User: The target is an Ig-like domain of rat MAM domain-containing glycosylphosphatidylinositol anchor protein 2: PSIKLLVDDPIVVNPGEAITLVCVTTGGEPMPSLTWVRSFGTLPEKIVLNGGTLTIPAITSDDAGTYSCIANNNVGNPAKKSTNIIV

The starting nanobody, numbered sequentially along its chain, is: QVQLQESGGGLVQAGGSLRLSCTYSGQTGNIYAIGWFRQAPGKERETVATIIMRNGATQYADAVKGRFTISRDNAKDTVYLEMNSLKPEDTAVYYCASVDRLRRTGAFTNWGQGTQVTVSS

A model of the two together, with the target as the first chain:
Amino acid sequence: PSIKLLVDDPIVVNPGEAITLVCVTTGGEPMPSLTWVRSFGTLPEKIVLNGGTLTIPAITSDDAGTYSCIANNNVGNPAKKSTNIIV
Amino acid sequence: QVQLQESGGGLVQAGGSLRLSCTYSGQTGNIYAIGWFRQAPGKERETVATIIMRNGATQYADAVKGRFTISRDNAKDTVYLEMNSLKPEDTAVYYCASVDRLRRTGAFTNWGQGTQVTVSS
């Protein structure tokens, strides 16, 4: 499968901003499932997540770090794209 | 620049319904996403629902899933939040906000002024 992130890497945001990270499929059959993970730590408790869309309502410095979108349709290797949030 | 204006807030009894409107204007071709957020006194702002303008994909907070619906009417440049089965816990100032595609940070940088929703028991 193939995917694209709709944000740059890295992204620089101010504390208190609301942020959405969007990952879209660009190819792959069957249609892959999308999920978000964090490289160090767990996703913040206050996030709202559905498929390839992740929203943080008020970002803090504790939310900084590397976030990765993973696409898997069980055909070949999963696709992965990452972005680094700097607060 | 994009301007957002909320309307439709008010006082409603528990179990009631309201529809909030977020009308957007200006350079609206740059709107990537619109979201509804809420903040009650003494609490942190939380996400209610978002919609991605390109494909209409939606997401909802667990607390509102099944009760609230976000939708859009491109002919009227308006995003709606239909709120059903309202609870006192839904009392808050509701804000709409937009993400500018050109900034590519994912940040909601354009905000409305907010509309008060009060749900009495």
């Amino acid at each position: 499968p193939s995917i694209k992130l709709l944000v740059d890497d890295p992204i620089v945001v101010n504390p208190g901003e609301a942020i959405t990270l969007v990952c879209v499929t660009t190819g792959g059959e069957p249609m892959p499932s999308l999920t978000w993970v964090r490289s160090f730590g767990t996703l913040p408790e206050k996030i709202v997540l559905n498929g390839g869309t992740l929203t943080i309502p008020a970002i803090t410095s504790d939310d900084a770090g590397t976030y990765s979108c993973i696409a898997n349709n069980n055909v070949g290797n999963p696709a992965k794209k990452s972005t680094n949030i700097i607060v | 620049q994009v301007q957002l204006q909320e309307s439709g807030g008010g006082l409603v009894q528990a179990g009631g319904s309201l529809r909030l409107s977020c009308t957007y204007s200006g350079q609206t071709g740059n709107i990537y996403a619109i979201g509804w957020f809420r903040q009650a006194p003494g609490k942190e702002r939380e996400t209610v629902a978002t919609i991605i303008m390109r494909n209409g994909a939606t997401q909802y907070a667990d607390a509102v899933k099944g009760r609230f619906t976000i939708s859009r009417d491109n002919a009227k440049d308006t995003v709606y939040l239909e709120m059903n089965s309202l609870k006192p816990e839904d009392t808050a100032v509701y804000y709409c906000a937009s993400v500018d595609r050109l900034r590519r940070t994912g940040a909601f940088t354009n905000w409305g002024q907010g509309t008060q929703v009060t749900v009495s028991s």

Where does it sit?

Reply: Its CDR3 pairs backbone to backbone with target A18 and T20, while CDR2 and framework residues cover target V48, T53, T55 and P57. Every structure and outcome here is computed, with no experiment behind it.

User: Binder T105, in CDR3, grazes target V7 and I11 to V13. Does the replacement T105R help or hurt?

Reply: It hurts badly in the prediction, leaving no reliable pose. A long, charged side chain may not fit here with these neighbors.

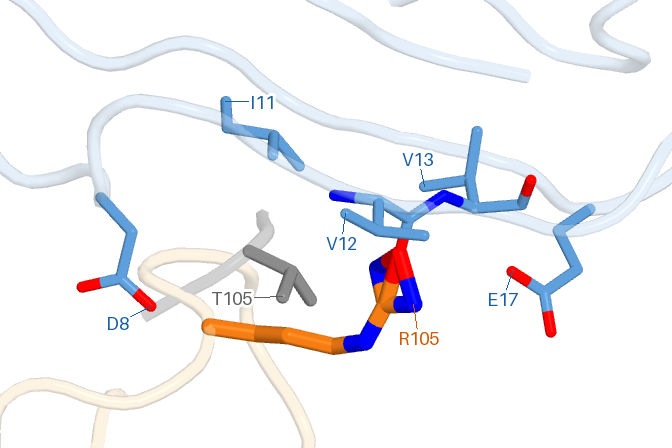
T105R near target D8, I11 and V13, with the old side chain gray, the new one orange and the target blue. These views use one predicted model apiece and draw its polar contacts as dashes; some don't hold up in repeat predictions, and the text doesn't count them.

User: Binder T50 rests on target T55, G106 hydrogen-bonds to T20's backbone, and F108 covers A18 to T20. Can T50W, G106F and F108W together out-bind the baseline?

Reply: No, they are predicted to fall far short, with no dependable pose. Three larger aromatics may crowd the interface, though none can be singled out.

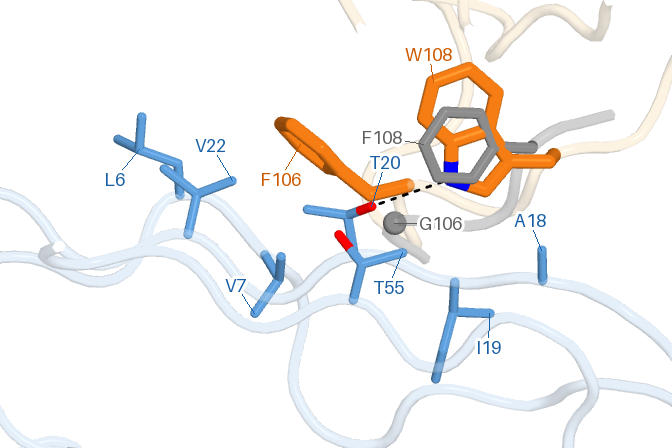
F108W and G106F near target A18, I19 and T20.

User: Binder A33 in CDR1 has no steady contact, T105 grazes target V7, and A107 brushes E17 to I19. Can I order A33L, T105R and A107I without worrying about losing binding?

Reply: Yes, predicted binding improves, making this the baseline. R105 forms a salt bridge with target D8 and hydrogen bonds with the V7 and D8 backbone. I107 packs against I11 and V13, L33 skims T20 and V22, and binder R104 gains a salt bridge to E17. Since T105R fails alone, it apparently needs one or both companions, perhaps to position the loop.

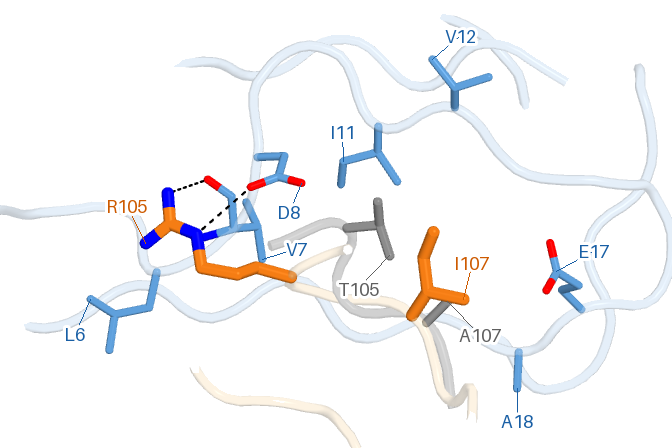
T105R and A107I near target V7, D8 and I11.

User: Binder T109, in CDR3, has no lasting target contact. Would T109S make the binder better?

Reply: Probably not; it looks unchanged. Serine makes no contact either, so the missing methyl seems unimportant. The baseline stays.

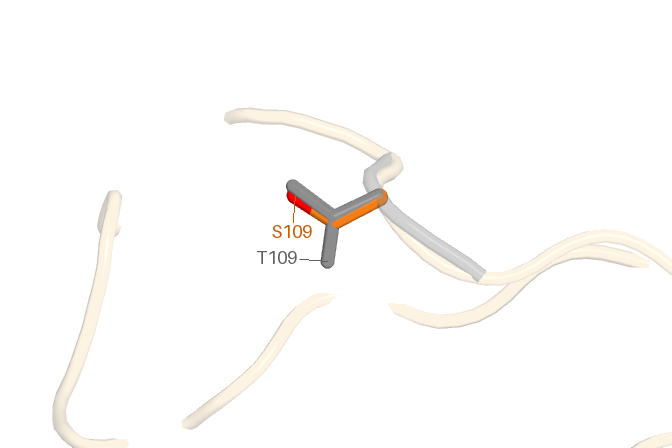
T109S, with no target residue close enough to draw.

User: Binder Y32 lies against target L6 and V22, while R54 in CDR2 and T109 hold no contact. Is binding impaired by Y32R, R54S and T109S?

Reply: Not at all; predicted binding is enhanced, and all three carry forward. R32 keeps only the L6 contact, and neither serine engages the target. T109S is neutral alone, which points toward the other two, but the contacts don't explain the gain.

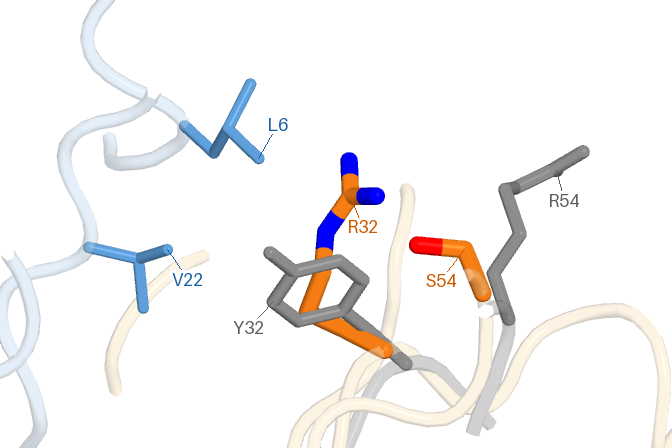
Y32R and R54S, with target L6 and V22.

User: Binder I52 in CDR2 brushes target V22 and T53, G106 pairs with T20, and I107 sits on I11 and V13. Would I52Y, G106R and I107L help or hurt the interaction?

Reply: Hurt, and greatly: the prediction finds no convincing pose. Arginine may be too large where the backbones meet, though the other replacements could contribute.

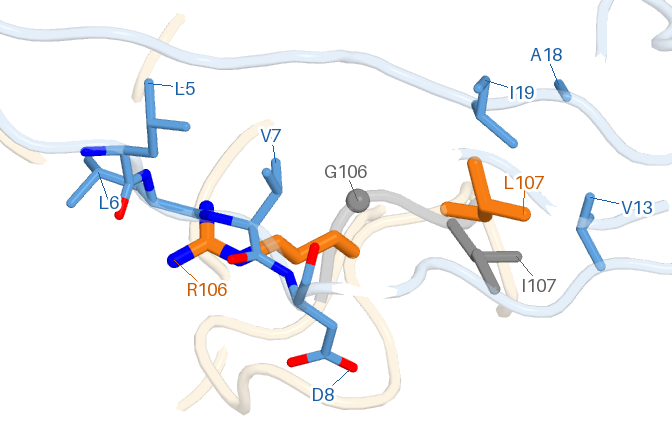
I107L and G106R laid onto the baseline pose, near target V7, V13 and I19.

User: Binder L102, in CDR3, makes no stable contact. Does L102N help or hurt?

Reply: Neither, by prediction, so the baseline stands. Asparagine also stays clear of the target, which probably explains why a polar group is tolerated.

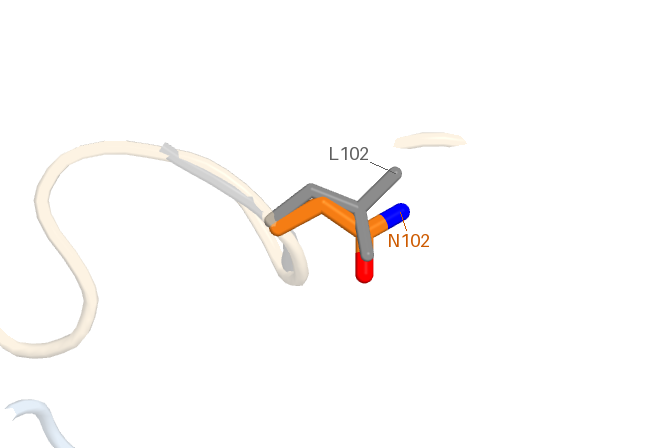
L102N, with no target residue near enough to show.

User: Binder R32 touches target L6, L33 now rests on T20, and I107 meets I11 and V13. Can the R32K, L33I, I107Y variant out-bind the baseline?

Reply: No, it falls far short in the model and has no trustworthy pose. Tyrosine may overfill the patch that isoleucine fits, but this step doesn't isolate it.

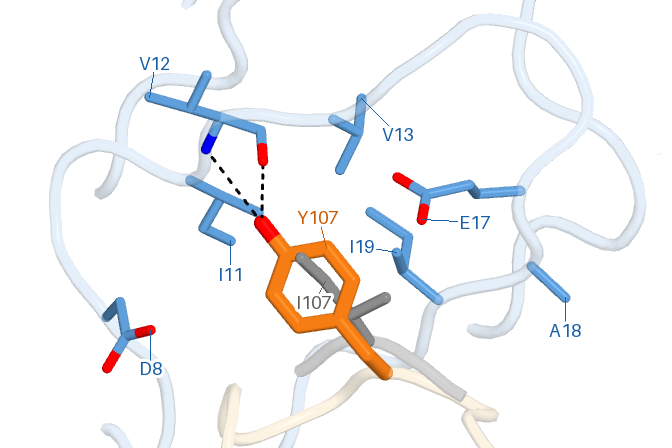
I107Y near target I11, V13 and I19.

User: From those same contacts, with binder S54 touching nothing, can I safely order R32L, S54G and I107V?

Reply: Yes, predicted binding holds steady, and the baseline is kept. L32 still meets target L6, suggesting that charge is dispensable there, and G54 makes no contact. The shorter V107 keeps V13 but loses I11, while binder R104 gains a hydrogen bond to V12's backbone, possibly compensating.

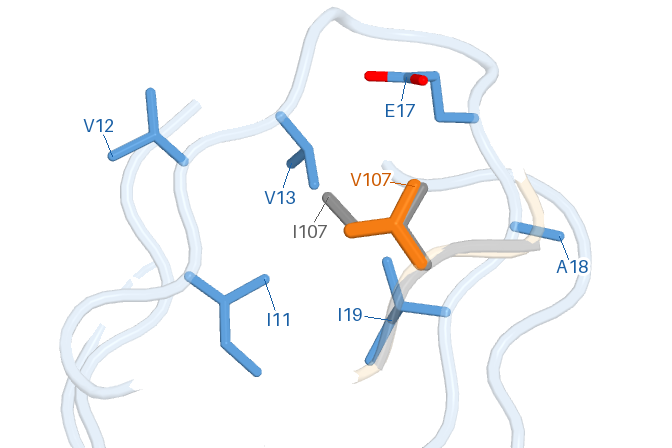
I107V near target I11, V12 and V13.

User: Binder N30 in CDR1 has no steady contact, I52 skims target V22 and T53, and R105 grips V7 and D8. Would N30S, I52F and R105L make the binder better?

Reply: Probably not; it looks far worse. S30 stays clear, F52 packs against V22, and binder Q59 loses hydrogen bonds to target T53 and T55. L105 still touches V7 and D8 but gives up the salt bridge and some hydrogen bonding, a plausible cause.

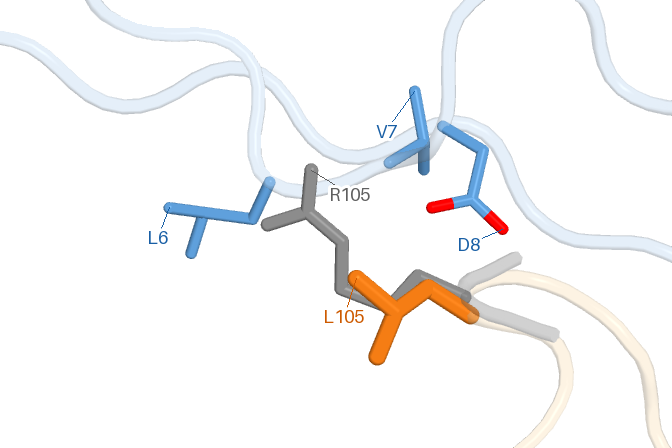
R105L beside target L6, V7 and D8.

User: Is binding impaired by N30S alone, given that N30 is off the interface?

Reply: No, it's predicted to be preserved, and the baseline remains. S30 makes no contact, so it is unlikely to explain the previous drop.

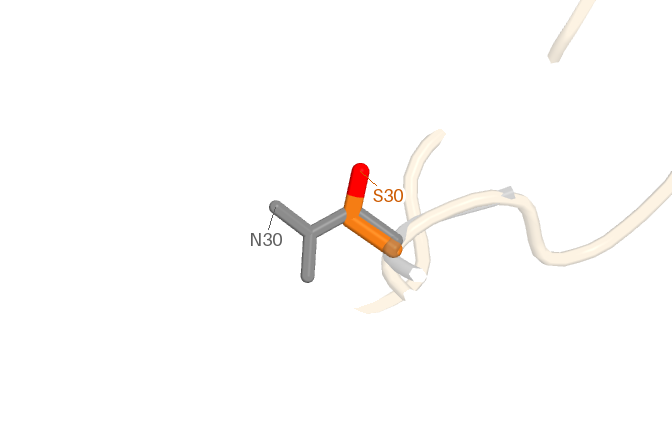
N30S, with no target residue within drawing range.

User: Binder L33 and G106 both meet target T20, and R104 pairs with E17. Would L33I, R104H and G106I help or hurt the interaction?

Reply: Hurt, by a wide predicted margin. I33 keeps T20, but H104 loses the salt bridge. I106 retains its backbone bond and adds packing on target V7, I11 and I19, yet binder R105 lets go of V7. The added bulk may displace that neighbor, and the lost charge may also matter.

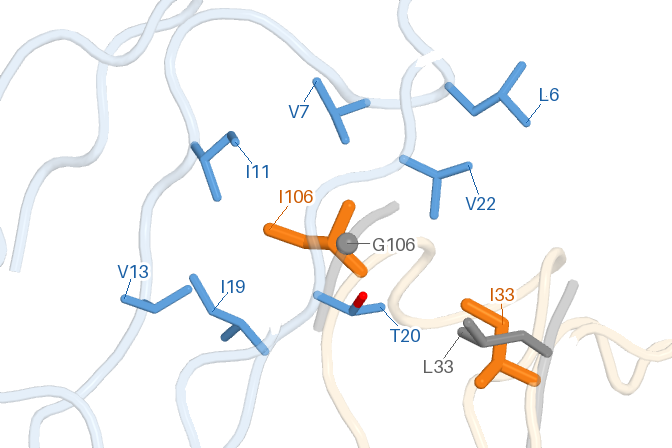
G106I and L33I near target V7, I11, I19 and T20.

User: In CDR2, binder T58 grazes target N50, and Q59 hydrogen-bonds to T53 and T55. With G106 paired to T20, do T58Q, Q59T and G106R help or hurt?

Reply: They hurt severely in the prediction, with no credible pose. Threonine may lack glutamine's reach. Every variant replacing G106 also does far worse, though always alongside other replacements.

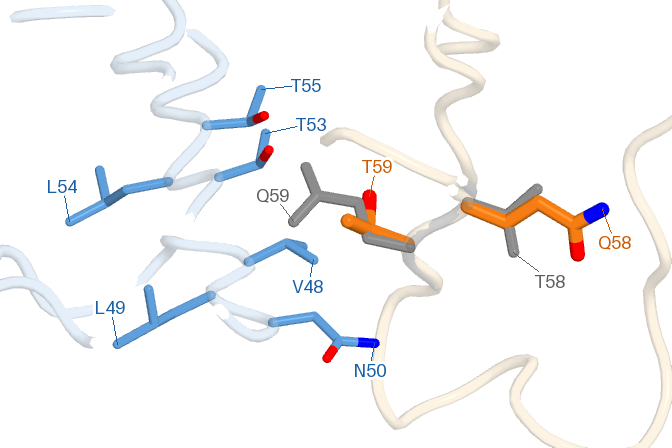
Q59T and T58Q laid onto the baseline pose, near target N50, T53 and T55.

User: Binder R32 contacts target L6, L33 contacts T20, and T50 brushes T53 and T55. Can R32H, L33N and T50L out-bind the baseline?

Reply: No, the variant is predicted to fall short. H32 meets V22 instead of L6, N33 and L50 only graze the target, and binder F108 loses its contact with T55. Thinner nonpolar packing may be responsible.

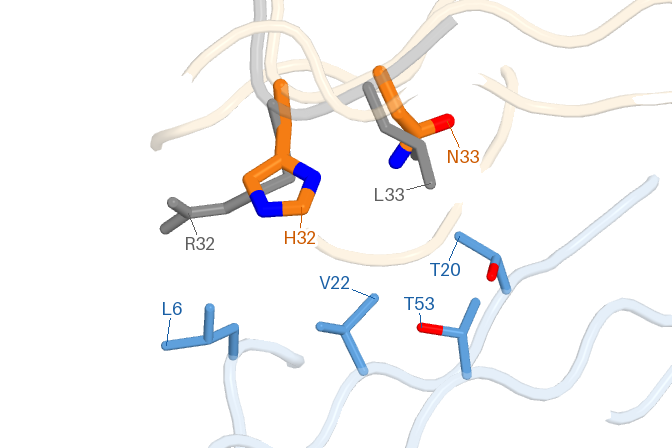
R32H and L33N near target L6, T20 and V22.

User: Binder I52 only skims target V22 and T53. Can I order I52F alone without losing binding?

Reply: Yes, predicted binding improves, and this becomes the baseline. The ring packs against both residues, apparently filling space that isoleucine leaves open. Binder Q59 again loses its hydrogen bonds to T53 and T55, so those seem expendable. R105L is now the likeliest cause of the earlier drop with F52.

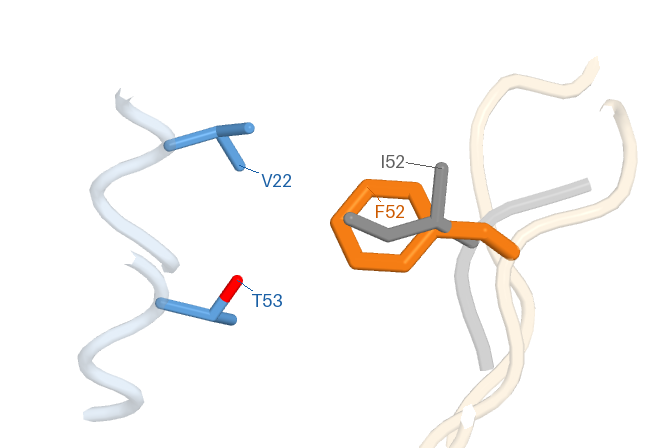
I52F beside target V22 and T53.

User: Binder R32 leans on target L6, while M53 and A57 in CDR2 have no steady contact. Would R32L, M53I and A57I make the binder better?

Reply: Probably not; it looks unchanged. L32 keeps L6, and neither isoleucine engages the target. New packing by binder V99 on T20 and R105 on L6 brings no evident benefit.

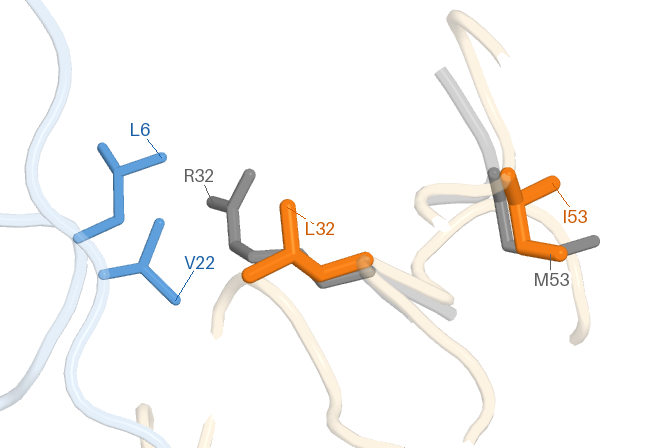
R32L and M53I, with target L6 and V22.

User: Which design is best overall?

Reply: The one carrying Y32R, A33L, I52F, R54S, T105R, A107I and T109S, predicted to be far better than the start, with a confident interface: QVQLQESGGGLVQAGGSLRLSCTYSGQTGNIRLIGWFRQAPGKERETVATIFMSNGATQYADAVKGRFTISRDNAKDTVYLEMNSLKPEDTAVYYCASVDRLRRRGIFSNWGQGTQVTVSS

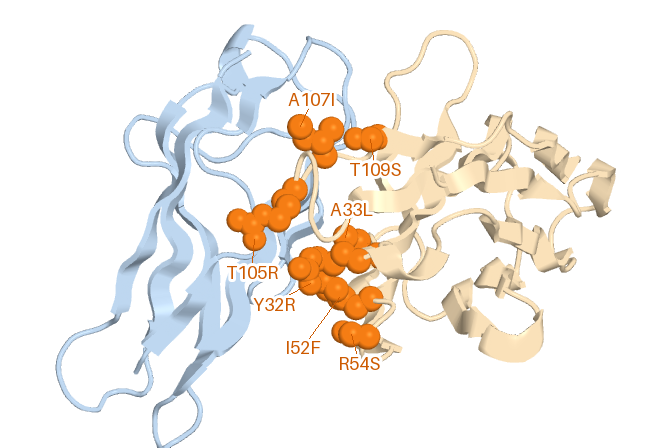
The final complex, target pale blue and binder pale orange, with changed side chains as orange spheres.

User: What does this target want from a binder?

Reply: The predictions favor a CDR3 that pairs with the target's A18 and T20 backbone through binder F108 and G106. They favor arginines at 104 and 105 facing target E17 and D8, with R105 succeeding only alongside L33 and I107. Nonpolar packing suits the rest: isoleucine or valine at 107 by target V13, leucine at 33 on T20, and phenylalanine at 52 on V22 and T53. Position 32 accepts arginine or leucine against L6.

Binder Q59 and framework F37, R45, T47 and W111 complete the interface, while positions 30, 102 and 109 tolerate the polar replacements tried. The predictions argue against enlarging G106, putting tyrosine at 107 or giving up either salt bridge, though each warning rests on combined replacements.